Nanobody edits against a peptidoglycan recognition protein family protein

The target is a peptidoglycan recognition protein family protein from the Terrabacteria group.

Target sequence, possibly a single domain: GVSPNRSDRQGNVRLFIVHHYAGTQDPESAWKRSMSSNDRSVSPNYQVNADGSVFEIVPPDRFRAWTTGTIDHQAVTCETQNTSGAPTWGISRESHEAIAHLIAWAAQRYGFPIQRGQVDDGNVVEVPG

Starting nanobody, numbered sequentially along the chain: QVQLVESGGGLVQAGGSLRLSCAVSGRFFSLFNMGWFRQAPGKEREFVAGIRRSGTTSYVADSAKGRFTISRDNAKNSVYLQMDSLKPEDTALYYCAASVIYRPSSPLPERLVHYWGQGTQVTVSS

Backbone model:
């Protein structure tokens, strides 16, 4: 199914946002939390696990996820599992490679250039945990 | 860069068998869920079979269940489609497809495919 933590998309996708999960929670537990309604009510479009596997939580064409706020209307977002906690917030090589494929896919699908930056001056934005 | 190269297509009589292969270039094969699609003349491209990156789960479309088997060999960066009991309606251009995105309990939708091969022709004569 599709996560209930979603809204109808009201805007055009121009961004890919990489959000760190800020933790090492196992993939199944993270998936279950994103797929359920709870007091945090959060979700990504894609969950990227440390082994490089990727789960679709909220399909991005029709829906925005609940990752970073109203800017999500313009974004495909992912949450990526960390391999270590603060201050390093490590990301595995496998995750990096999977995210690169997701960025390329999204940029092609939605027609935006692959330019790292912030929300106001780029198309690929990383939000560390 | 990722390239998918299909091989093993050809002409076969109804009731026969073919084995398609898809070689995937580069270091990224272990990240990909893989699939086979096909397109007959005048028809839309349709899902045939899919296999997860782990190799522990595969999917086969209803039209091919019991006849087609998908497998992968991570050491050879290859995916295979064994097609048995072939019928004239299996005639199509067969495409290998790759995606990092996993969907539980469903075939790989075309919208999530990151990379396509150029296809290999399968022709089944009556």
């Amino acid at each position: 199914g599709v996560s209930p933590n979603r809204s109808d998309r009201q805007g055009n996708v121009r961004l890919f946002i990489v959000h760190h999960y800020a933790g090492t929670q196992d993939p199944e537990s993270a998936w279950k939390r994103s797929m359920s309604s709870n007091d945090r009510s959060v979700s990504p479009n894609y969950q990227v696990n440390a082994d490089g596997s990727v789960f679709e939580i909220v399909p991005p064409d029709r829906f925005r996820a609940w990752t970073t706020g109203t800017i999500d209307h313009q974004a495909v977002t992912c949450e990526t599992q960390n391999t270590s906690g603060a201050p390093t917030w490590g990301i595995s090589r496998e995750s990096h490679e999977a995210i690169a494929h997701l960025i390329a896919w999204a940029a092609q699908r939605y027609g935006f250039p692959i330019q790292r930056g912030q929300v106001d001056d780029g198309n690929v934005v990383e939000v560390p945990g | 860069q990722v390239q998918l190269v299909e091989s093993g297509g050809g002409l076969v009589q109804a009731g026969g068998s073919l084995r398609l292969s898809c070689a995937v270039s580069g270091r990224f094969f272990s990240l990909f869920n893989m699939g086979w699609f096909r397109q007959a003349p005048g028809k839309e491209r349709e899902f045939v079979a899919g296999i997860r990156r782990s190799g522990t789960t595969s999917y086969v479309a209803d039209s091919a269940k019991g006849r087609f088997t998908i497998s992968r060999d991570n050491a050879k960066n290859s995916v295979y489609l064994q097609m048995d009991s072939l019928k004239p309606e299996d005639t199509a251009l067969y495409y290998c497809a790759a995606s990092v995105i996993y969907r539980p309990s469903s075939p790989l939708p075309e919208r999530l495919v990151h990379y396509w091969g150029q296809g290999t022709q399968v022709t089944v004569s009556s």

Nothing here is measured experimentally; all structures and binding effects are computational predictions.

1. For F28S/V100I/I101K, the predicted binding is far weaker than the starting design's. Originally, the binder's Phe28 in CDR1 lies against the target's Glu97 and His101. In CDR3, Val100 meets target Val54, His101 and Leu102, while Ile101 meets target Tyr46 and Leu102. The variant has no reliable docked structure. Putting a charged lysine on that largely hydrophobic patch could be costly, but the edits cannot be separated.

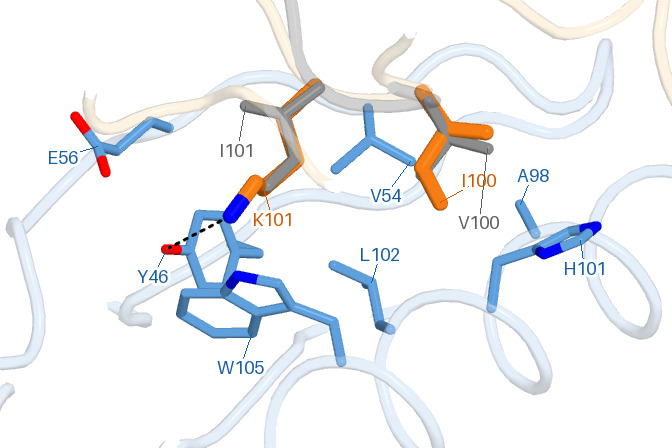
V100I and I101K near target Tyr46, Val54, His101 and Leu102, with old side chains gray, new ones orange and target residues blue. Only one of the repeated predictions is pictured each time, with dashes for its possible hydrogen bonds; some don't hold up in repeat predictions, and the text doesn't count them.

2. Swapped into the working design, still the starting sequence, F28V/I101T/L112I is predicted to impair binding severely. No dependable binding mode emerges. The binder gives up its ring at 28, gets a smaller, more polar residue facing target Tyr46 and Leu102, and reshapes the side chain resting on target Glu56. Lost hydrophobic contact is a plausible cause, though no single edit is isolated.

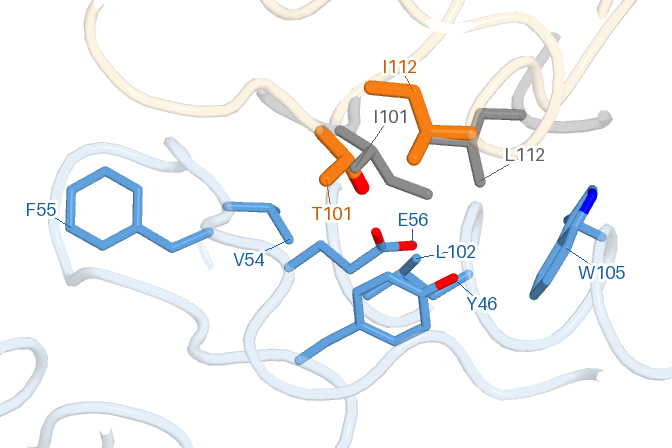
I101T and L112I beside target Tyr46, Glu56 and Leu102.

3. When it comes to Y115W, predicted binding gets much worse. The binder's Tyr115, at the end of CDR3, both hydrogen-bonds to and leans against the target's helical His101. With tryptophan, the complex cannot be modelled convincingly. This edit stands alone, so the position matters: the larger ring presumably cannot reproduce tyrosine's fit and polar contact.

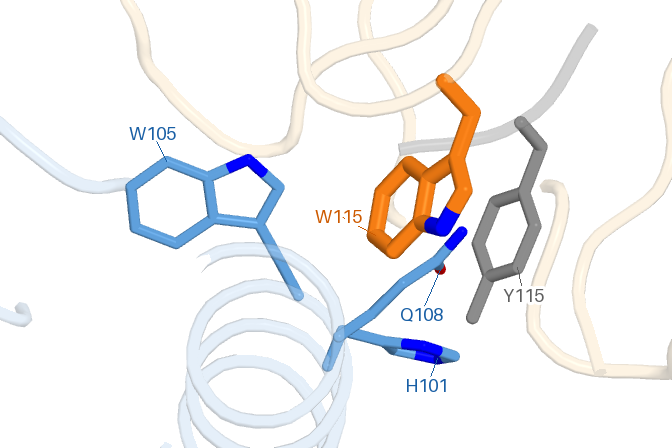
Y115W near target His101, Trp105 and Gln108.

4. The call on R103T/L112V is improved predicted binding. In CDR3, Arg103 only grazes the target's Glu56, whereas Thr103 settles against it. Leu112 had rested on that glutamate, and the shorter Val112 just brushes it and target Trp105. Compact side chains may let the loop sit better on the target's strand, though the credit belongs to the pair. Both edits enter the working design.

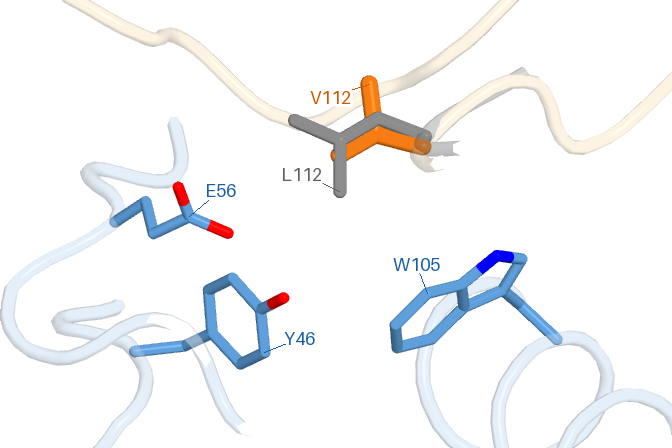
L112V with target Tyr46, Glu56 and Trp105.

5. Introducing R53Y/T103M/R111A is expected to impair binding heavily, and no credible complex results. In the working design, CDR2's Arg53 forms a salt bridge with target Asp51 and a hydrogen bond to its backbone. The binder's Arg111 pairs with target Glu56 and has backbone hydrogen bonds involving target Trp105 and Arg109. Removing both charges probably hurts against these acidic residues, although the longer Met103 could contribute too.

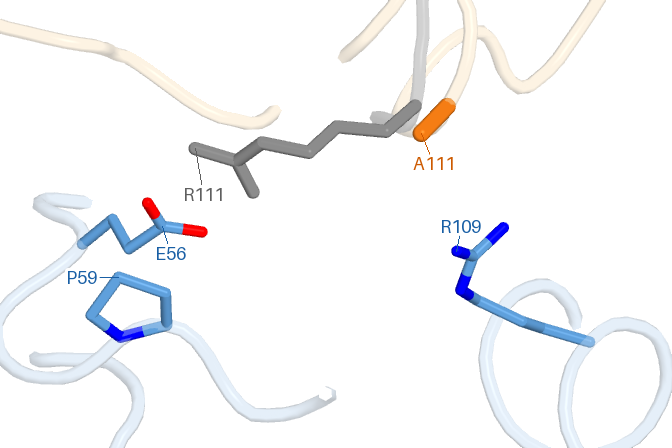
R111A near target Glu56, Pro59 and Arg109.

6. With F28G/R111K, modelled binding gets worse. Gly28 hardly reaches target Glu97, where the phenylalanine had rested. Lys111 keeps the backbone hydrogen bonds with target Trp105 and Arg109 but loses the salt bridge to Glu56, suggesting that positive charge alone does not replace arginine's reach and shape. The binder's Arg27 gains a backbone hydrogen bond with target His101, and its Leu31 now meets target Ala98, but these apparently do not compensate.

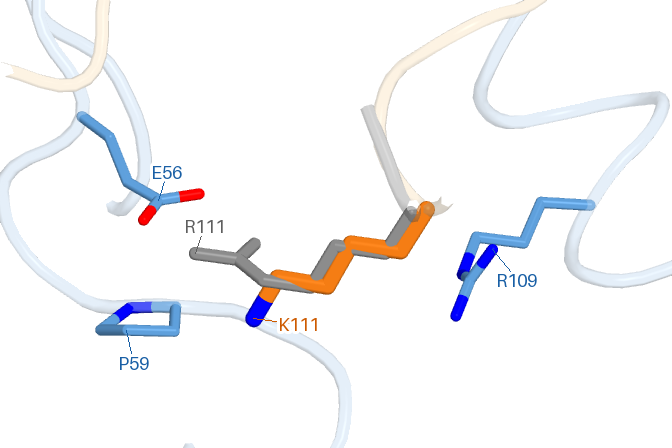
R111K alongside target Glu56, Pro59 and Arg109.

7. For H114P, the prediction is stronger binding. Like the histidine, this CDR3 proline sits against the target's Trp105, and it adds a backbone hydrogen bond with target Gln108. Elsewhere, binder Arg27 gains a salt bridge to target Glu97 and binder Ile101 reaches target Trp105, while binder Val100 loses touch with target Leu102. Proline suits an aromatic surface, and the scattered changes suggest that the binder reseats a little. H114P is carried forward.

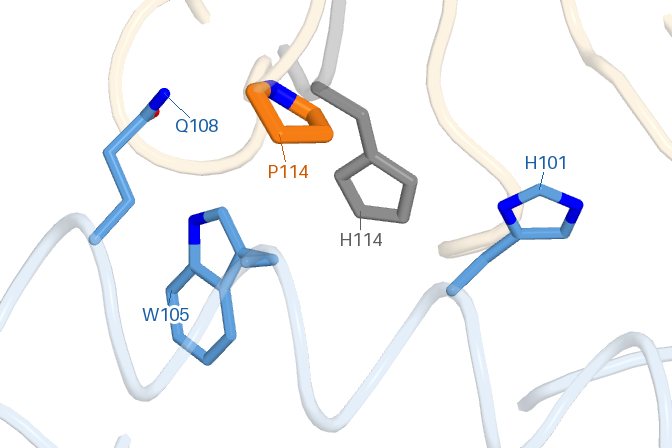
H114P near target His101, Trp105 and Gln108.

8. Placed in the working design, F28L/V100L is predicted to damage binding badly. Beforehand, binder Phe28 rests on target Glu97, and binder Val100 fits against target Val54 and His101, between a strand and a helix. Afterwards there is no trustworthy docking arrangement. Both replacements remain hydrophobic, so shape is the likelier problem, perhaps because leucine overfills the valine's space.

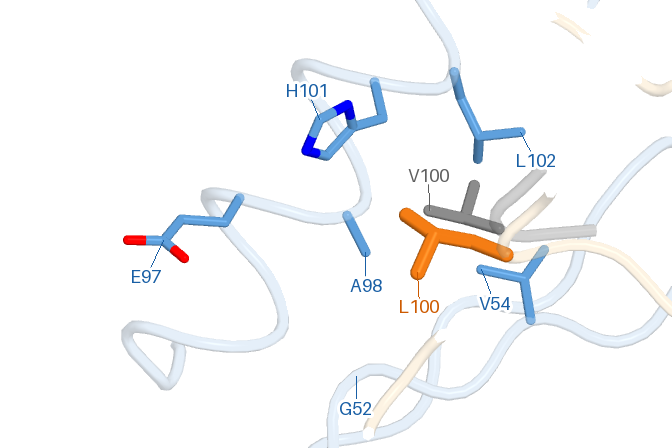
V100L among target Val54, Ala98, His101 and Leu102.

9. As for R27D/R53Y, predicted binding gets far worse, with no well-defined complex. The binder's Arg27 has mixed surroundings, pairing with target Glu97 while sitting near the like-charged Arg93. Aspartate could relieve that repulsion but would face an acid itself. Tyr53, meanwhile, cannot form the salt bridge to target Asp51. Both variants carrying R53Y fare badly, which casts suspicion on it without isolating it.

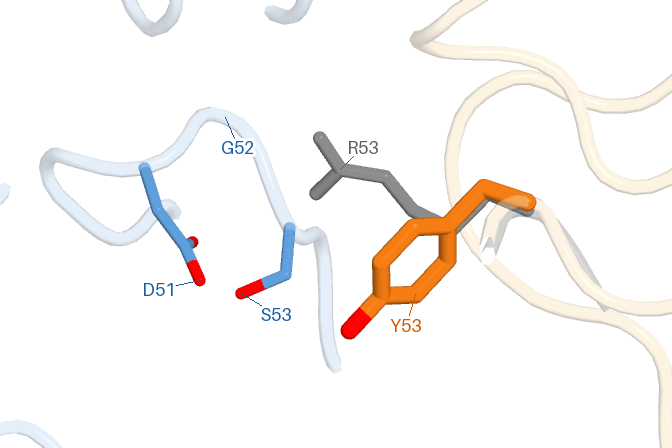
R53Y near target Asp51, Gly52 and Ser53, with the variant laid onto the earlier design's pose.

10. The binding prediction for P104A is essentially unchanged. The binder's Pro104, in CDR3, has no consistent contact with the target, and alanine only skims target Gly1. This position seems peripheral, with little need for proline's rigidity. The working design keeps Pro104.

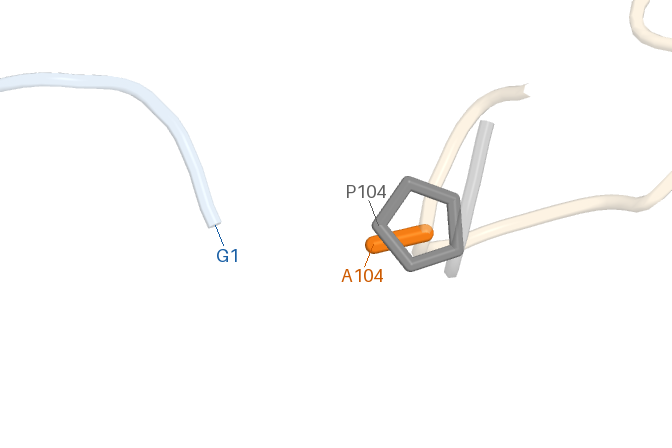
P104A beside target Gly1.

11. Swapping in F28V/R111M is expected to weaken binding sharply, and the binder finds no convincing placement. Valine offers less surface to target Glu97 than phenylalanine does. Methionine is long like arginine but neutral, so it cannot make the salt bridge to target Glu56. That fits the earlier losses involving binder Arg111, though each comes with other edits.

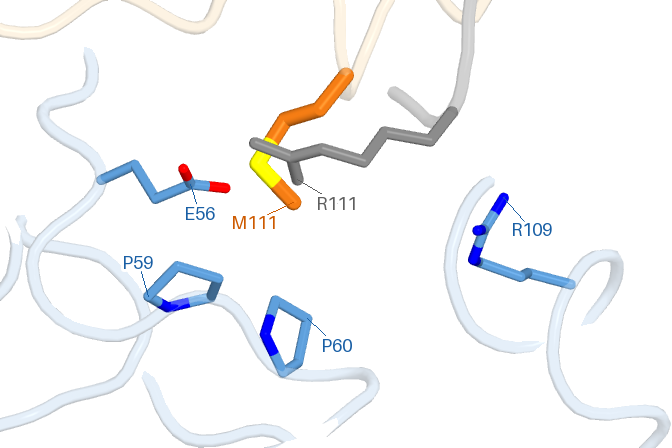
R111M near target Glu56, Pro59, Pro60 and Arg109.

12. When it comes to P114L, modelled binding stays about where it was. Leucine gives up the backbone hydrogen bond with target Gln108 but spreads across the target's His101, Ala104 and Trp105. Broader nonpolar contact with this helix plausibly offsets the loss, so proline is not uniquely suitable. The edit is not kept.

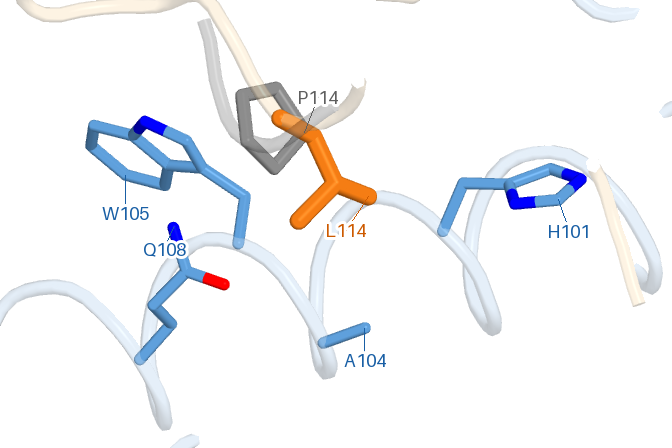
P114L against target His101, Ala104, Trp105 and Gln108.

13. For F28H/Y115W, the call is much weaker predicted binding. The binder's His28 hydrogen-bonds to target Glu97 and lies against both Glu97 and His101, and binder Val100 regains target Leu102. However, Trp115 rests on target Ala104 and loses tyrosine's hydrogen bond and close fit with target His101. Since Y115W alone is already damaging in variant 3, it is the likelier cause, and histidine's own effect remains unknown.

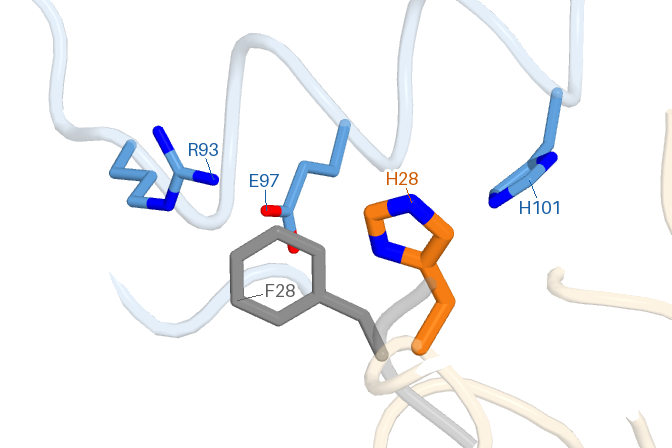
F28H near target Arg93, Glu97 and His101.

14. Added to the working design, V100L/R111K is predicted to impair binding greatly, leaving no reliable model of the complex. The edits affect the binder's fit against target Val54 and His101 and its salt bridge to target Glu56. Lys111 still allows docking in variant 6, albeit on an earlier background, while both V100L variants lose it. That points toward a tight space around binder position 100.

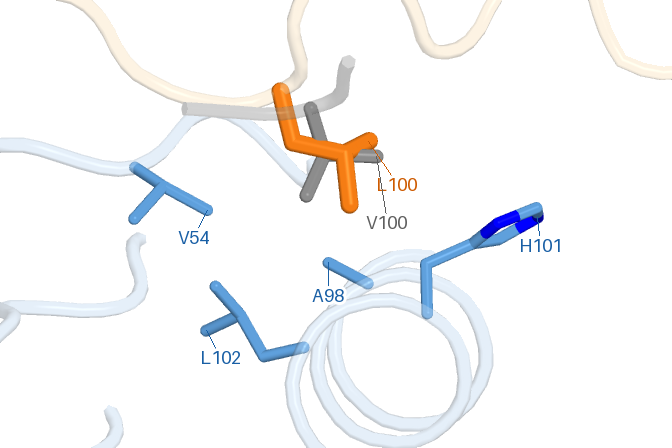
V100L with target Val54, Ala98, His101 and Leu102.

15. With P114Y, expected binding remains roughly level. Tyrosine lies along the target's Ala104, Trp105 and Gln108, but the backbone hydrogen bond to Gln108 disappears, as does binder Arg27's salt bridge with target Glu97. As with leucine, extra surface seems to balance lost polar contacts. Pro114 stays.

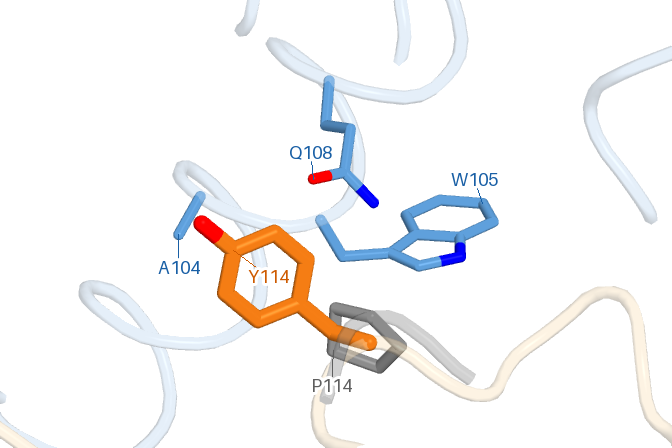
P114Y along target Ala104, Trp105 and Gln108.

16. For F28L alone, the prediction is no real change in binding. Leucine rests on target Glu97 as phenylalanine does, so an aromatic ring appears unnecessary here. This also shifts suspicion in variant 8 onto V100L, alone or in combination. The working design retains Phe28.

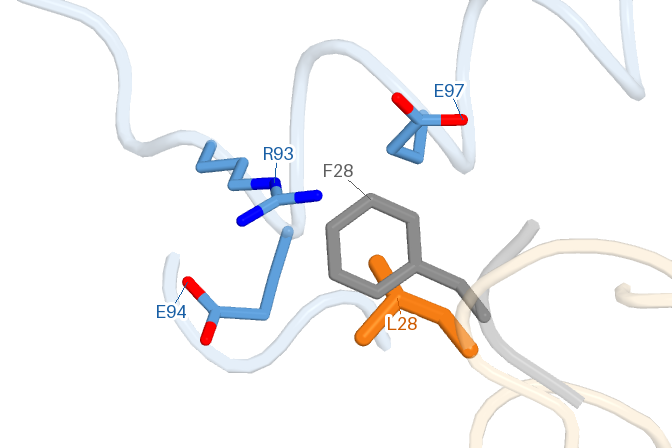
F28L near target Arg93, Glu94 and Glu97.

17. Swapped into the working design, Y102E/P104A/P107R is predicted to boost binding. In CDR3, Glu102 keeps tyrosine's backbone-to-backbone hydrogen bonds with target Val54 and Glu56 and its contact with target Phe55. Main-chain pairing can explain why such a different side chain is tolerated. Binder Ala104 now rests on target Gly1, position 107 has no lasting target contact before or after, and binder Arg27 loses its salt bridge to target Glu97. These contacts do not clearly explain the gain, and P104A alone is neutral. All three edits are kept.

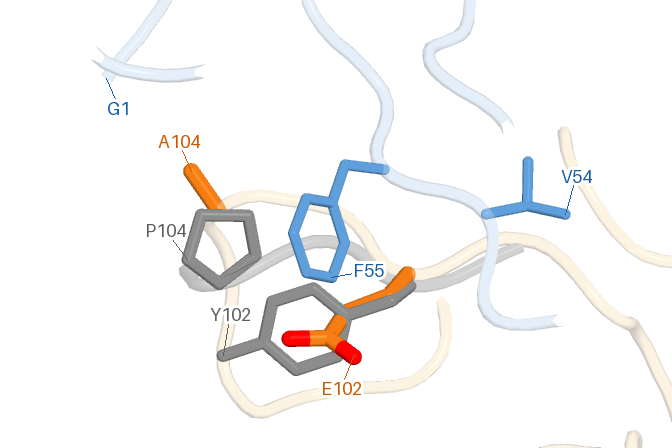
Y102E and P104A near target Gly1, Val54 and Phe55.

The best design overall carries Y102E/R103T/P104A/P107R/L112V/H114P. It has a confidently modelled interface and is predicted to bind far better than the starting nanobody.

Final sequence: QVQLVESGGGLVQAGGSLRLSCAVSGRFFSLFNMGWFRQAPGKEREFVAGIRRSGTTSYVADSAKGRFTISRDNAKNSVYLQMDSLKPEDTALYYCAASVIETASSRLPERVVPYWGQGTQVTVSS

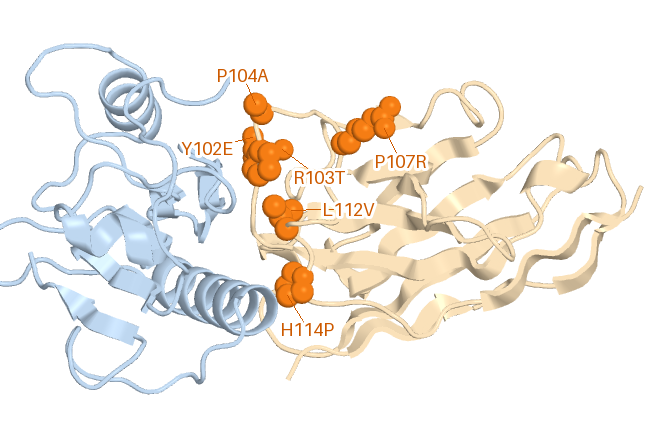
The whole final complex, with the target pale blue, the binder pale orange and side chains that differ from the start as orange spheres.

The predictions favor a binder whose CDR3 pairs its backbone with the target's Val54 to Glu56 strand while covering the neighboring helix around His101 and Trp105. Binder position 102 makes that pairing with either tyrosine or glutamate. Beside it, they favor compact Val100 against target Val54 and His101, and hydrophobic Ile101 against target Tyr46, Leu102 and Trp105. The binder's Tyr115 should keep its hydrogen bond to target His101, and its Arg53 and Arg111 should face target Asp51 and Glu56, respectively. Of these preferences, only Tyr115 is supported by an isolated edit.

There is more freedom at the edges. Binder position 114 does equally well with proline, leucine or tyrosine against target Trp105, and position 28 accepts phenylalanine or leucine against target Glu97. The smaller Thr103 and Val112 are favored as a pair near target Glu56, while binder Arg27's salt bridge appears dispensable.

The predictions argue most clearly against tryptophan at binder position 115. More tentatively, they disfavor a larger side chain at 100, a polar one at 101, a small one at 28, and replacing either Arg53 or Arg111.